Mutating a nanobody against MraZ

The target was the transcriptional regulator MraZ from a Deltaproteobacteria bacterium.

Target sequence: MGNPAPANGMFRGNFEHVVDDKGRVAIPARFREALSGLHEERLVVTKFGHRGRRCLDAYPLGTWRRFERRILSKNRFHQRVIAFSNYYVGGAQECQLDGQGRILIPDDLRKYARLGRAAMFAGDIDKFRIWNTETWQEVFEKDEHFVLDNPELLAELEL

Starting nanobody, numbered sequentially along the chain: QVQLQESGGGLVQAGGSLRLSCAASGSIFSRLELGWYRQAPGKQRELLASIRSNGITKYADSVKDRFTISRDNAKNTVYLQINSLKPEDTAVYYCNSILIQDDGSIPRYWGQGTQVTVSS

Computed backbone of the complex, before any changes:
Amino acid sequence: MGNPAPANGMFRGNFEHVVDDKGRVAIPARFREALSGLHEERLVVTKFGHRGRRCLDAYPLGTWRRFERRILSKNRFHQRVIAFSNYYVGGAQECQLDGQGRILIPDDLRKYARLGRAAMFAGDIDKFRIWNTETWQEVFEKDEHFVLDNPELLAELEL
Amino acid sequence: QVQLQESGGGLVQAGGSLRLSCAASGSIFSRLELGWYRQAPGKQRELLASIRSNGITKYADSVKDRFTISRDNAKNTVYLQINSLKPEDTAVYYCNSILIQDDGSIPRYWGQGTQVTVSS
């Protein structure tokens, strides 16, 4: 039996939180614990999408900087790299946790993800996602159906 | 704990109107944010309208000219007036409430739903 990986910086679980009228949202307590383990109070939030539905990716700043270094290693004149960078890197915004554990999500990102009164936080191991709650429910139902209908998926993914 | 009970659904002719009601149990009604959703067979649940504790309302674009949400804090009841009904409005209509916690989490409470059927 191998030892479990350290839990620091791991984001697990789904949590629904209110978005206030100014666009602030409290980060779920479990995710704040993960950020504290990384000694990080800054997030980078950017656009993302899955199954044609829009959401936000949120990275601890250090995790984001490692991702940026990977982008710098690519042929940055390649049209695919330019397009991806314009979408994902150019639109990224740094968000600071306040003394109450909240971030302000910039208006353009809230509009992109169609965030309303409630947002769903979905852990994704070393980062997390922020979804409109109703959109998340639709996407999860489709993902659940796909996974349950493909019993050989783990072998195909070499897991 | 919040318990919600919808009423006022039924069969109605196209072009008609219904008023849906949702009675909430408990002494915290005045602090709740309440909303109405619907779900047609094979479709996703759709937010139609919401009303905050301070009376601020919001509507889905698809219904804002035909539906009106209101609340009566003395009767612990939220209403949805649904006018100019079309066959595509046929669905189960659900009342939902949110109590916002100090940590920003929002437990939701749902009613059992009331069927609205619009005949052509």
């Amino acid at each position: 039996m191998g030892n479990p990986a350290p839990a620091n910086g791991m984001f697990r679980g789904n949590f629904e939180h209110v978005v206030d009228d100014k666009g602030r949202v409290a980060i779920p307590a479990r995710f704040r614990e993960a950020l504290s383990g990384l000694h990080e109070e800054r997030l980078v939030v950017t656009k993302f999408g899955h199954r044609g539905r829009r959401c936000l990716d949120a990275y601890p700043l250090g995790t984001w900087r490692r991702f940026e270094r990977r982008i710098l290693s690519k042929n940055r004149f390649h049209q695919r790299v330019i397009a991806f960078s314009n979408y994902y890197v150019g639109g990224a915004q740094e968000c600071q946790l306040d003394g109450q554990g909240r971030i302000l999500i910039p208006d353009d990102l809230r509009k992109y993800a169609r965030l309303g009164r409630a947002a769903m936080f979905a852990g994704d191991i070393d980062k997390f996602r922020i979804w409109n709650t109703e959109t998340w429910q639709e996407v999860f139902e489709k993902d659940e159906h796909f996974v349950l209908d493909n019993p050989e998926l783990l072998a195909e993914l070499e897991l | 704990q919040v318990q919600l009970q919808e009423s006022g659904g039924g069969l109605v002719q196209a072009g008609g109107s219904l008023r849906l009601s949702c009675a909430a149990s408990g002494s915290i009604f005045s602090r709740l944010e309440l909303g109405w959703y619907r779900q047609a067979p094979g479709k996703q649940r759709e937010l139609l309208a919401s009303i905050r504790s301070n009376g601020i309302t919001k509507y889905a674009d698809s219904v804002k000219d035909r539906f009106t949400i209101s609340r009566d804090n003395a009767k612990n009841t939220v209403y949805l007036q649904i006018n100019s009904l079309k066959p595509e409005d046929t669905a189960v209509y659900y009342c939902n409430s949110i109590l916002i916690q100090d940590d920003g989490s929002i437990p939701r409470y749902w009613g059992q739903g009331t069927q609205v059927t619009v005949s052509s």

All structures and binding effects here were computed, and only experiments could confirm them.

Trial 1 made S105N+I106A in the binder's CDR3. S105 packed on target H17, while I106 made a backbone hydrogen bond with target E16 and packed on E16, H17, V18 and A118. The predicted effect on binding was detrimental. No reliable pose emerged, and the cost could not be divided between the mutations.

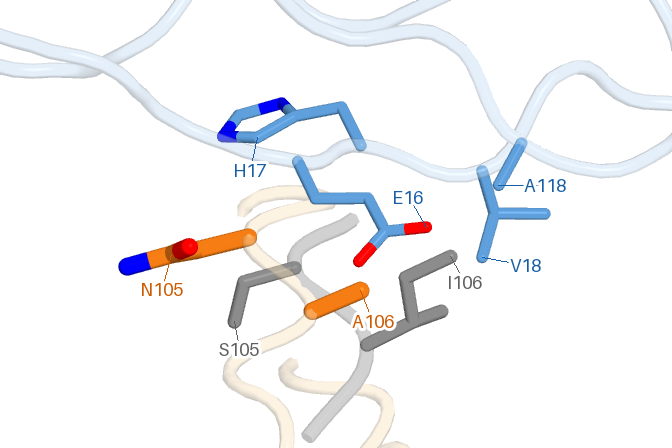
S105N+I106A near target E16, H17, V18 and A118, with old side chains gray, new ones orange and target residues blue. Here and below, any dashes link polar atoms that lie close in one sampled model; the text follows the consensus of the predictions, so the two can differ.

Trial 2 made D103Q+R108G in CDR3. D103 grazed target H17 and A26, and R108 packed on target E16 and formed a salt bridge with it. With this pair, the binder was predicted to hold the target less firmly. Its placement was uncertain. Glycine cannot form that salt bridge, which may have contributed.

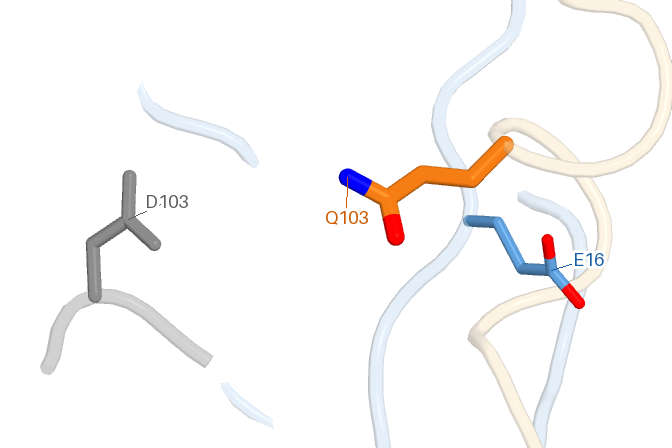
D103Q overlaid on the earlier pose, with target E16.

Trial 3 made G104A+R108E, changing a CDR3 glycine whose backbone hydrogen-bonded to target V18, along with the arginine paired with target E16. The mutations hurt predicted binding. The model found no convincing arrangement, possibly because a negative charge at 108 would repel E16.

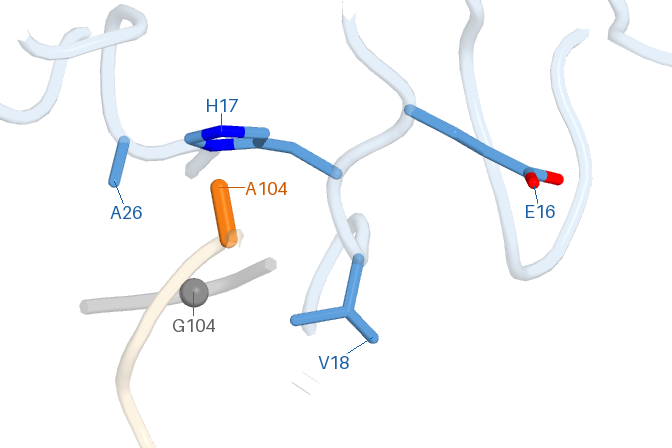
G104A overlaid on the earlier pose, with target E16, H17, V18 and A26.

Trial 4 made R52K+S105Y. R52, in CDR2, formed a salt bridge with target D21 and packed on target R117 despite their like charges; S105 lay against target H17. Computed engagement fell relative to the incumbent, still the starting design. No pose was dependable. Lysine keeps the charge but lacks arginine's flat guanidinium group, and tyrosine is much bulkier than serine, so either could have mattered.

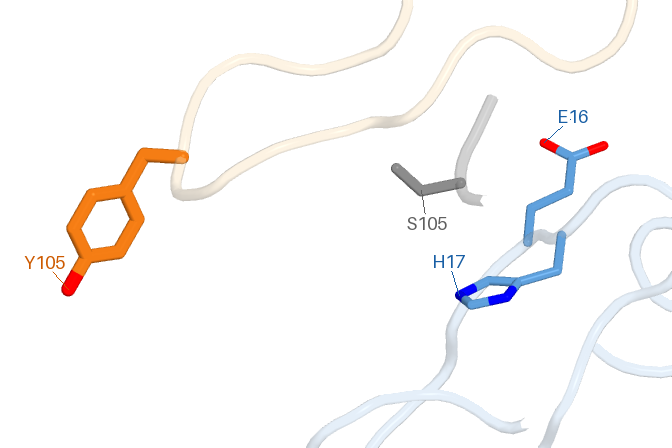
S105Y overlaid on the earlier pose, with target E16 and H17.

Trial 5 made K58E+I106A. K58, in CDR2, had no lasting target contact, whereas I106 touched target E16, H17, V18 and A118. The result was a predicted improvement, and the variant became the incumbent. E58 made no lasting contact either. A106 kept the backbone bond to E16 but packed only on H17, and binder R108 stopped packing on E16. These contacts did not explain the gain, though alanine's tolerance here cast suspicion on S105N in trial 1.

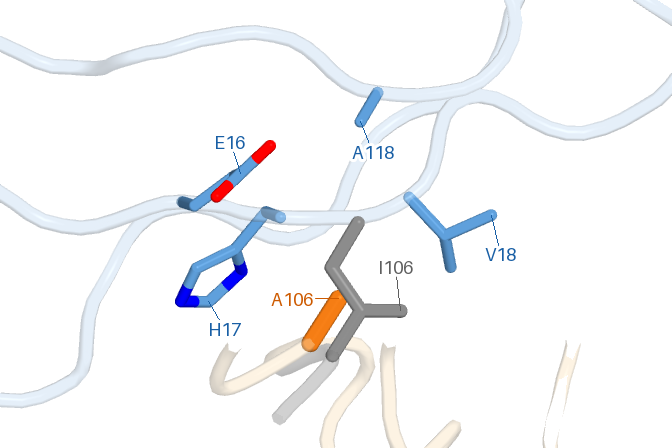
I106A with target E16, H17, V18 and A118.

Trial 6 made R52W+R108K, replacing the arginines that paired with target D21 and E16, respectively. The variant was expected to bind much worse. It had no trustworthy pose. Tryptophan cannot supply a positive charge to D21, a plausible cause, although lysine's share was unknown.

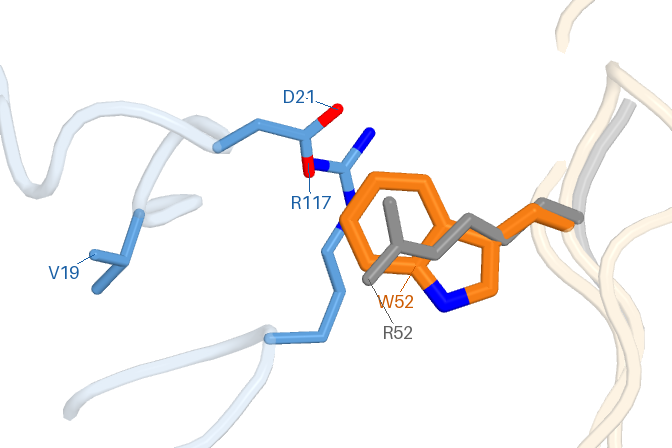
R52W overlaid on the earlier pose, with target V19, D21 and R117.

Trial 7 made S105Y+A106I. Both old residues packed on target H17, and A106 also held the backbone bond to target E16. The modelled effect was strongly detrimental. The complex could not be placed reliably. Since isoleucine had fitted in the starting design, the bulky tyrosine was the likelier problem.

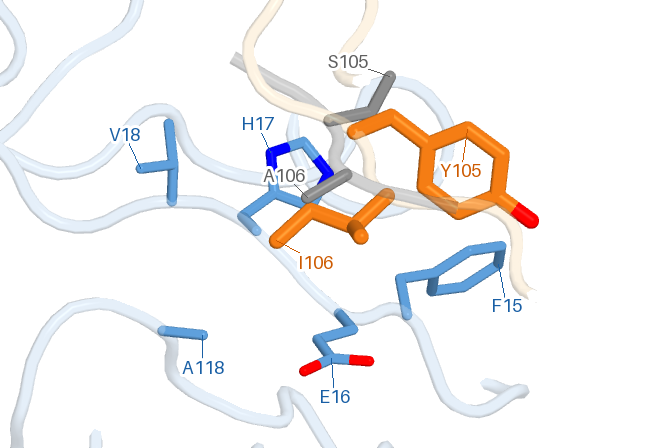
S105Y+A106I with target F15, E16, H17, V18 and A118.

Trial 8 made E33D+S105T. E33, in CDR1, packed on target R117 and formed a salt bridge with it, while S105 touched target H17. The binder was predicted to hold the target far less firmly. No clear pose survived these modest changes, one shortening an acid and the other adding a branch beside the backbone.

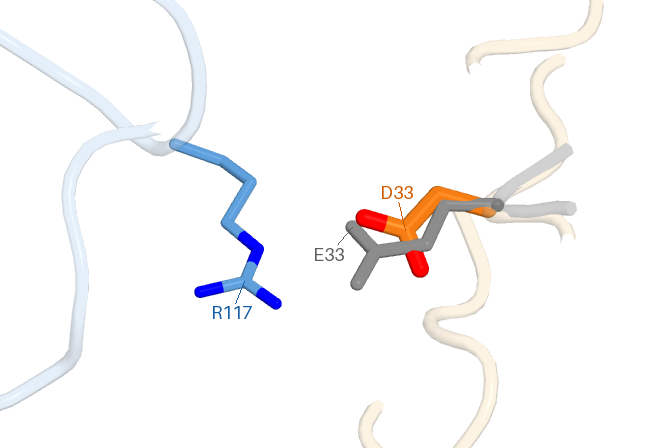
E33D overlaid on the earlier pose, with target R117.

Trial 9 made I100R+R108Y in CDR3, where I100 packed on target V18 and R108 paired with target E16. The pair badly hurt computed binding. The pose was unresolved. Putting a charge against nonpolar V18 while removing one from beside E16 could have been doubly costly.

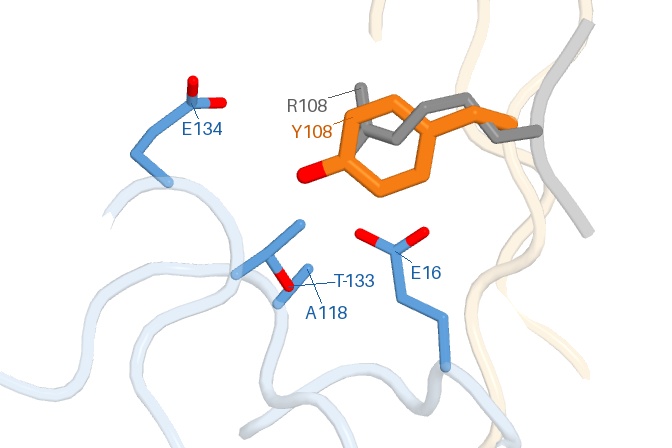
R108Y overlaid on the earlier pose, with target E16, A118, T133 and E134.

Trial 10 made E33D+L99D. E33 paired with target R117, and L99, in CDR3, had no persistent target contact. Predicted engagement dropped far below the incumbent's. Again no pose was credible. Shortening E33 may have strained its pairing, or replacing a nonpolar leucine with a charge may have unsettled the loop.

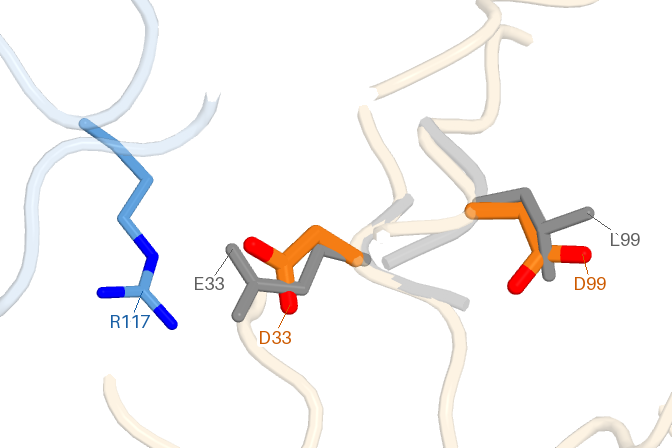
E33D+L99D overlaid on the earlier pose, with target R117.

Trial 11 made I98M+A106I in CDR3. I98 brushed target E16, while A106 bonded to its backbone and packed on target H17. Modelled binding improved, giving a new incumbent that carried K58E+I98M. M98 lightly touched target R117. The restored I106 kept the backbone bond and again covered E16, H17, V18 and A118, and binder R108 resumed packing on E16. Fuller packing was a plausible reason, though methionine's contribution was not isolated.

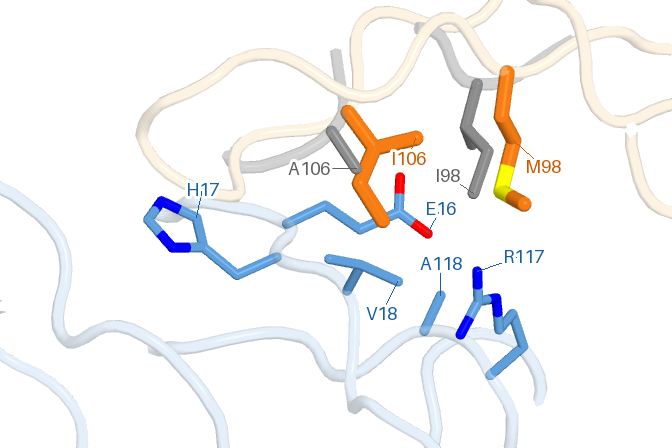
I98M+A106I with target E16, H17, V18, R117 and A118.

Trial 12 made I100V+P107Q in CDR3. I100 packed on target V18, and P107 had no stable target contact. The variant was expected to bind much better and became the incumbent. V100 still packed on V18, Q107 remained without steady contact, and binder framework Q44 gained a hydrogen bond to target E141. A smaller side chain or release of proline's backbone constraint may have let the binder settle differently, but the local contacts did not account for so large a gain.

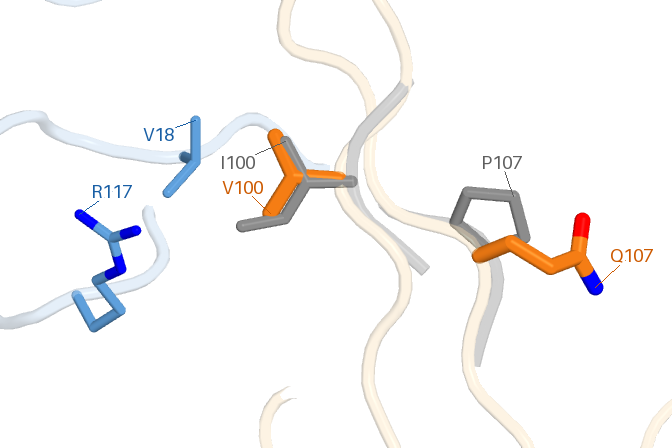
I100V+P107Q with target V18 and R117.

Trial 13 made R52A+R108K. R52 engaged target D21 and R117, and R108 engaged target E16. The predicted effect was severely detrimental. K108 preserved both packing and salt bridge with E16, but A52 made no lasting contact, and binder framework Y37 stopped packing on target E134. This pointed toward the loss of R52 as the main cost.

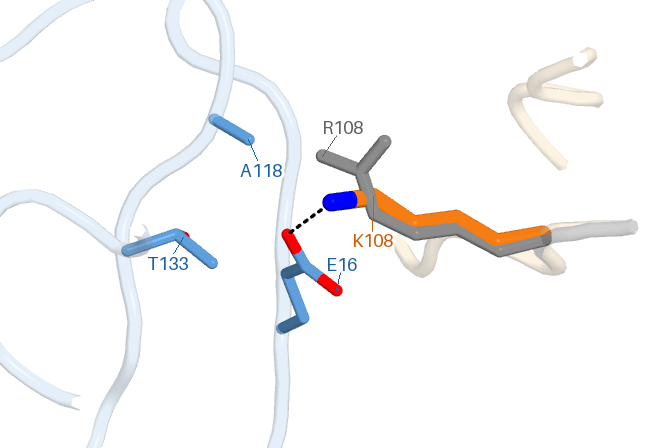
R108K with target E16, A118 and T133.

Trial 14 made R31D+E33D in CDR1. R31 had no regular target contact, and E33 paired with target R117. The binder was modelled as holding the target less firmly. D33 kept the salt bridge and D31 gained no contact, leaving the decline unexplained. Aspartate could evidently reach R117, so lost reach alone was unlikely to explain trials 8 and 10.

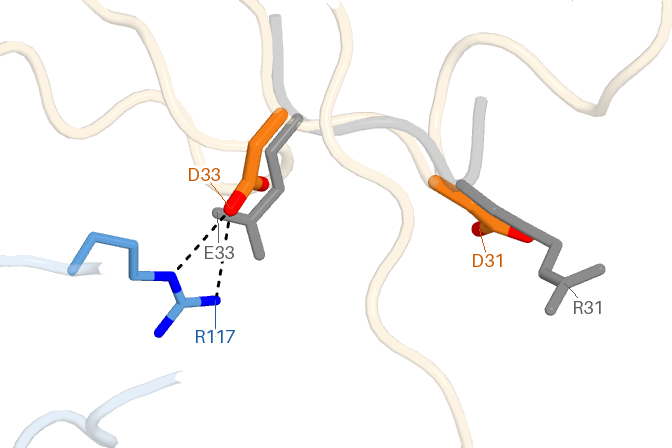
R31D+E33D with target R117.

Trial 15 made I106E+R108V. I106 covered target E16, H17, V18 and A118, and R108 formed the salt bridge with E16. The mutations greatly harmed predicted binding. No pose could be trusted. Adding an acid beside E16 while removing its positive partner probably made this patch electrostatically unfavorable.

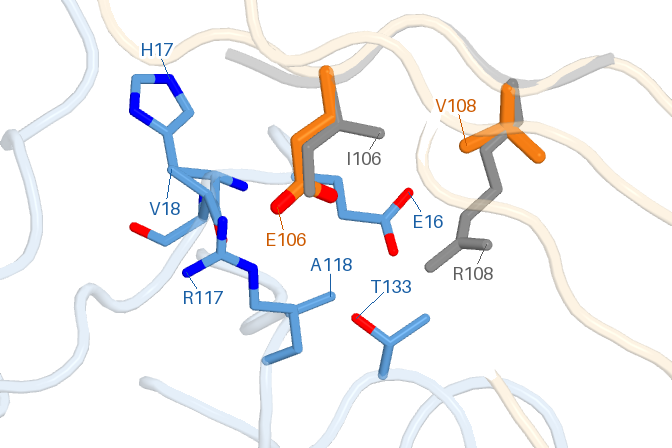
I106E+R108V overlaid on the earlier pose, with target E16, H17, V18, R117, A118 and T133.

Trial 16 made R52F+G104M. R52 paired with target D21 and packed on target R117, while G104 bonded to the backbone of target V18. Computed engagement was greatly reduced. M104 kept that bond and packed on target V18, D20, V25, A26 and R102, but F52 only skimmed R117. The added packing apparently could not offset the lost salt bridge, or was itself crowding.

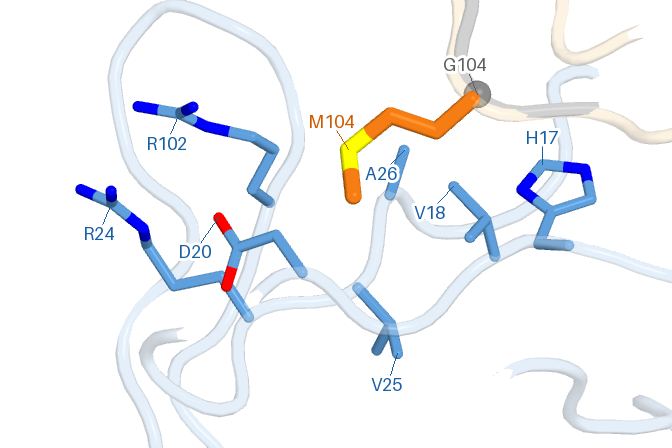
G104M with target H17, V18, D20, R24, V25, A26 and R102.

Trial 17 made G104E+R108M, at the residues bonded to target V18 and paired with target E16, respectively. What followed was a steep decline in predicted binding. The binder's position was indeterminate. Methionine offers arginine's length without its charge, and glutamate may have fitted poorly in place of glycine.

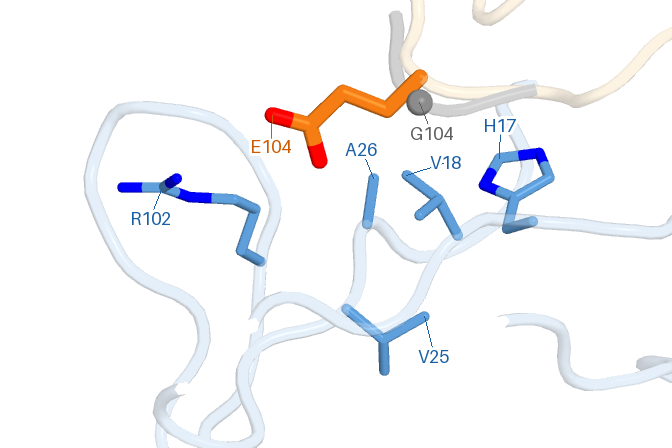
G104E with target H17, V18, V25, A26 and R102.

Trial 18 made G104D+R108Y, again changing the partners of target V18 and E16. The variant was expected to bind far worse. D104 kept the backbone bond, packed on target V18 and A26, and formed a salt bridge with target R102. Y108 packed on E16 with a hydrogen bond replacing the salt bridge, and binder M98 packed on target R117. However, Y37 lost its hydrogen bond and packing with target E134, and Q44 lost its bond to target E141. The new loop contacts may have shifted the framework out of position.

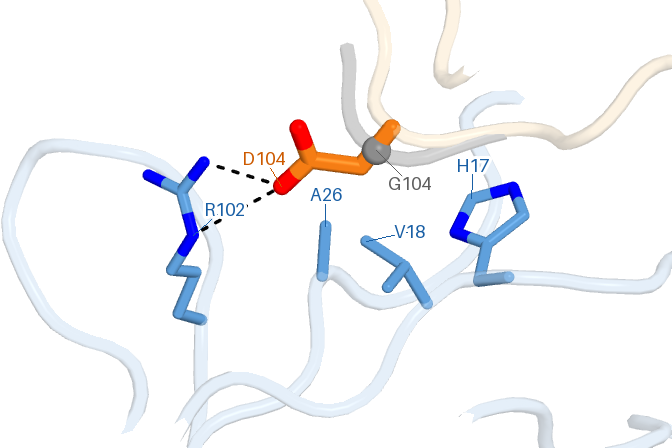
G104D with target H17, V18, A26 and R102.

The best design came from trial 12 and carried K58E+I98M+I100V+P107Q. It was predicted to bind far better than the start, with a confidently modelled interface.

Final sequence: QVQLQESGGGLVQAGGSLRLSCAASGSIFSRLELGWYRQAPGKQRELLASIRSNGITEYADSVKDRFTISRDNAKNTVYLQINSLKPEDTAVYYCNSMLVQDDGSIQRYWGQGTQVTVSS

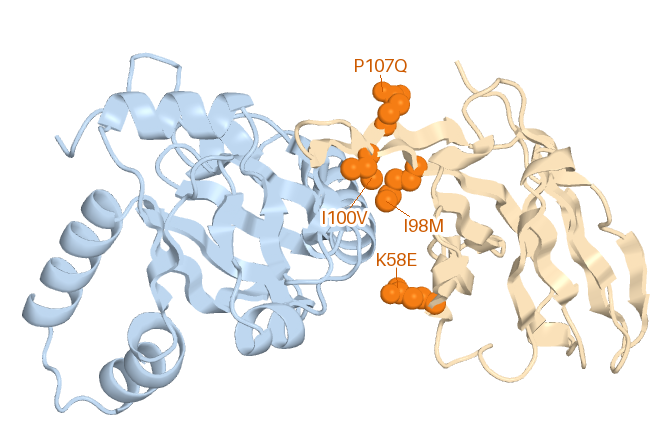
The final complex, with the target pale blue, the binder pale orange and side chains differing from the start as orange spheres.

The predictions favored a CDR3 lying along the target's E16–V18 strand, held by backbone hydrogen bonds from binder positions 104 and 106. They favored glycine at 104, serine at 105 against H17, and compact nonpolar side chains at 100 and 106: valine against V18, and isoleucine across the strand and A118, although alanine was tolerated at 106. The preferred charges were binder R52 for target D21, E33 for target R117, and R108 for target E16. In the framework, binder Y37 and L47 met target E134, and Q44 met target E138 and E141. The best design also had E58, M98 and Q107, whose individual value was unresolved.

Because mutations came in pairs, the warnings are inferences. The predictions argued against replacing R52, shortening E33, enlarging 104 or 105, putting charge at 100 or 106, and removing the positive charge at 108. Extra loop contacts were not favored when they came with the loss of established salt bridges or framework contacts.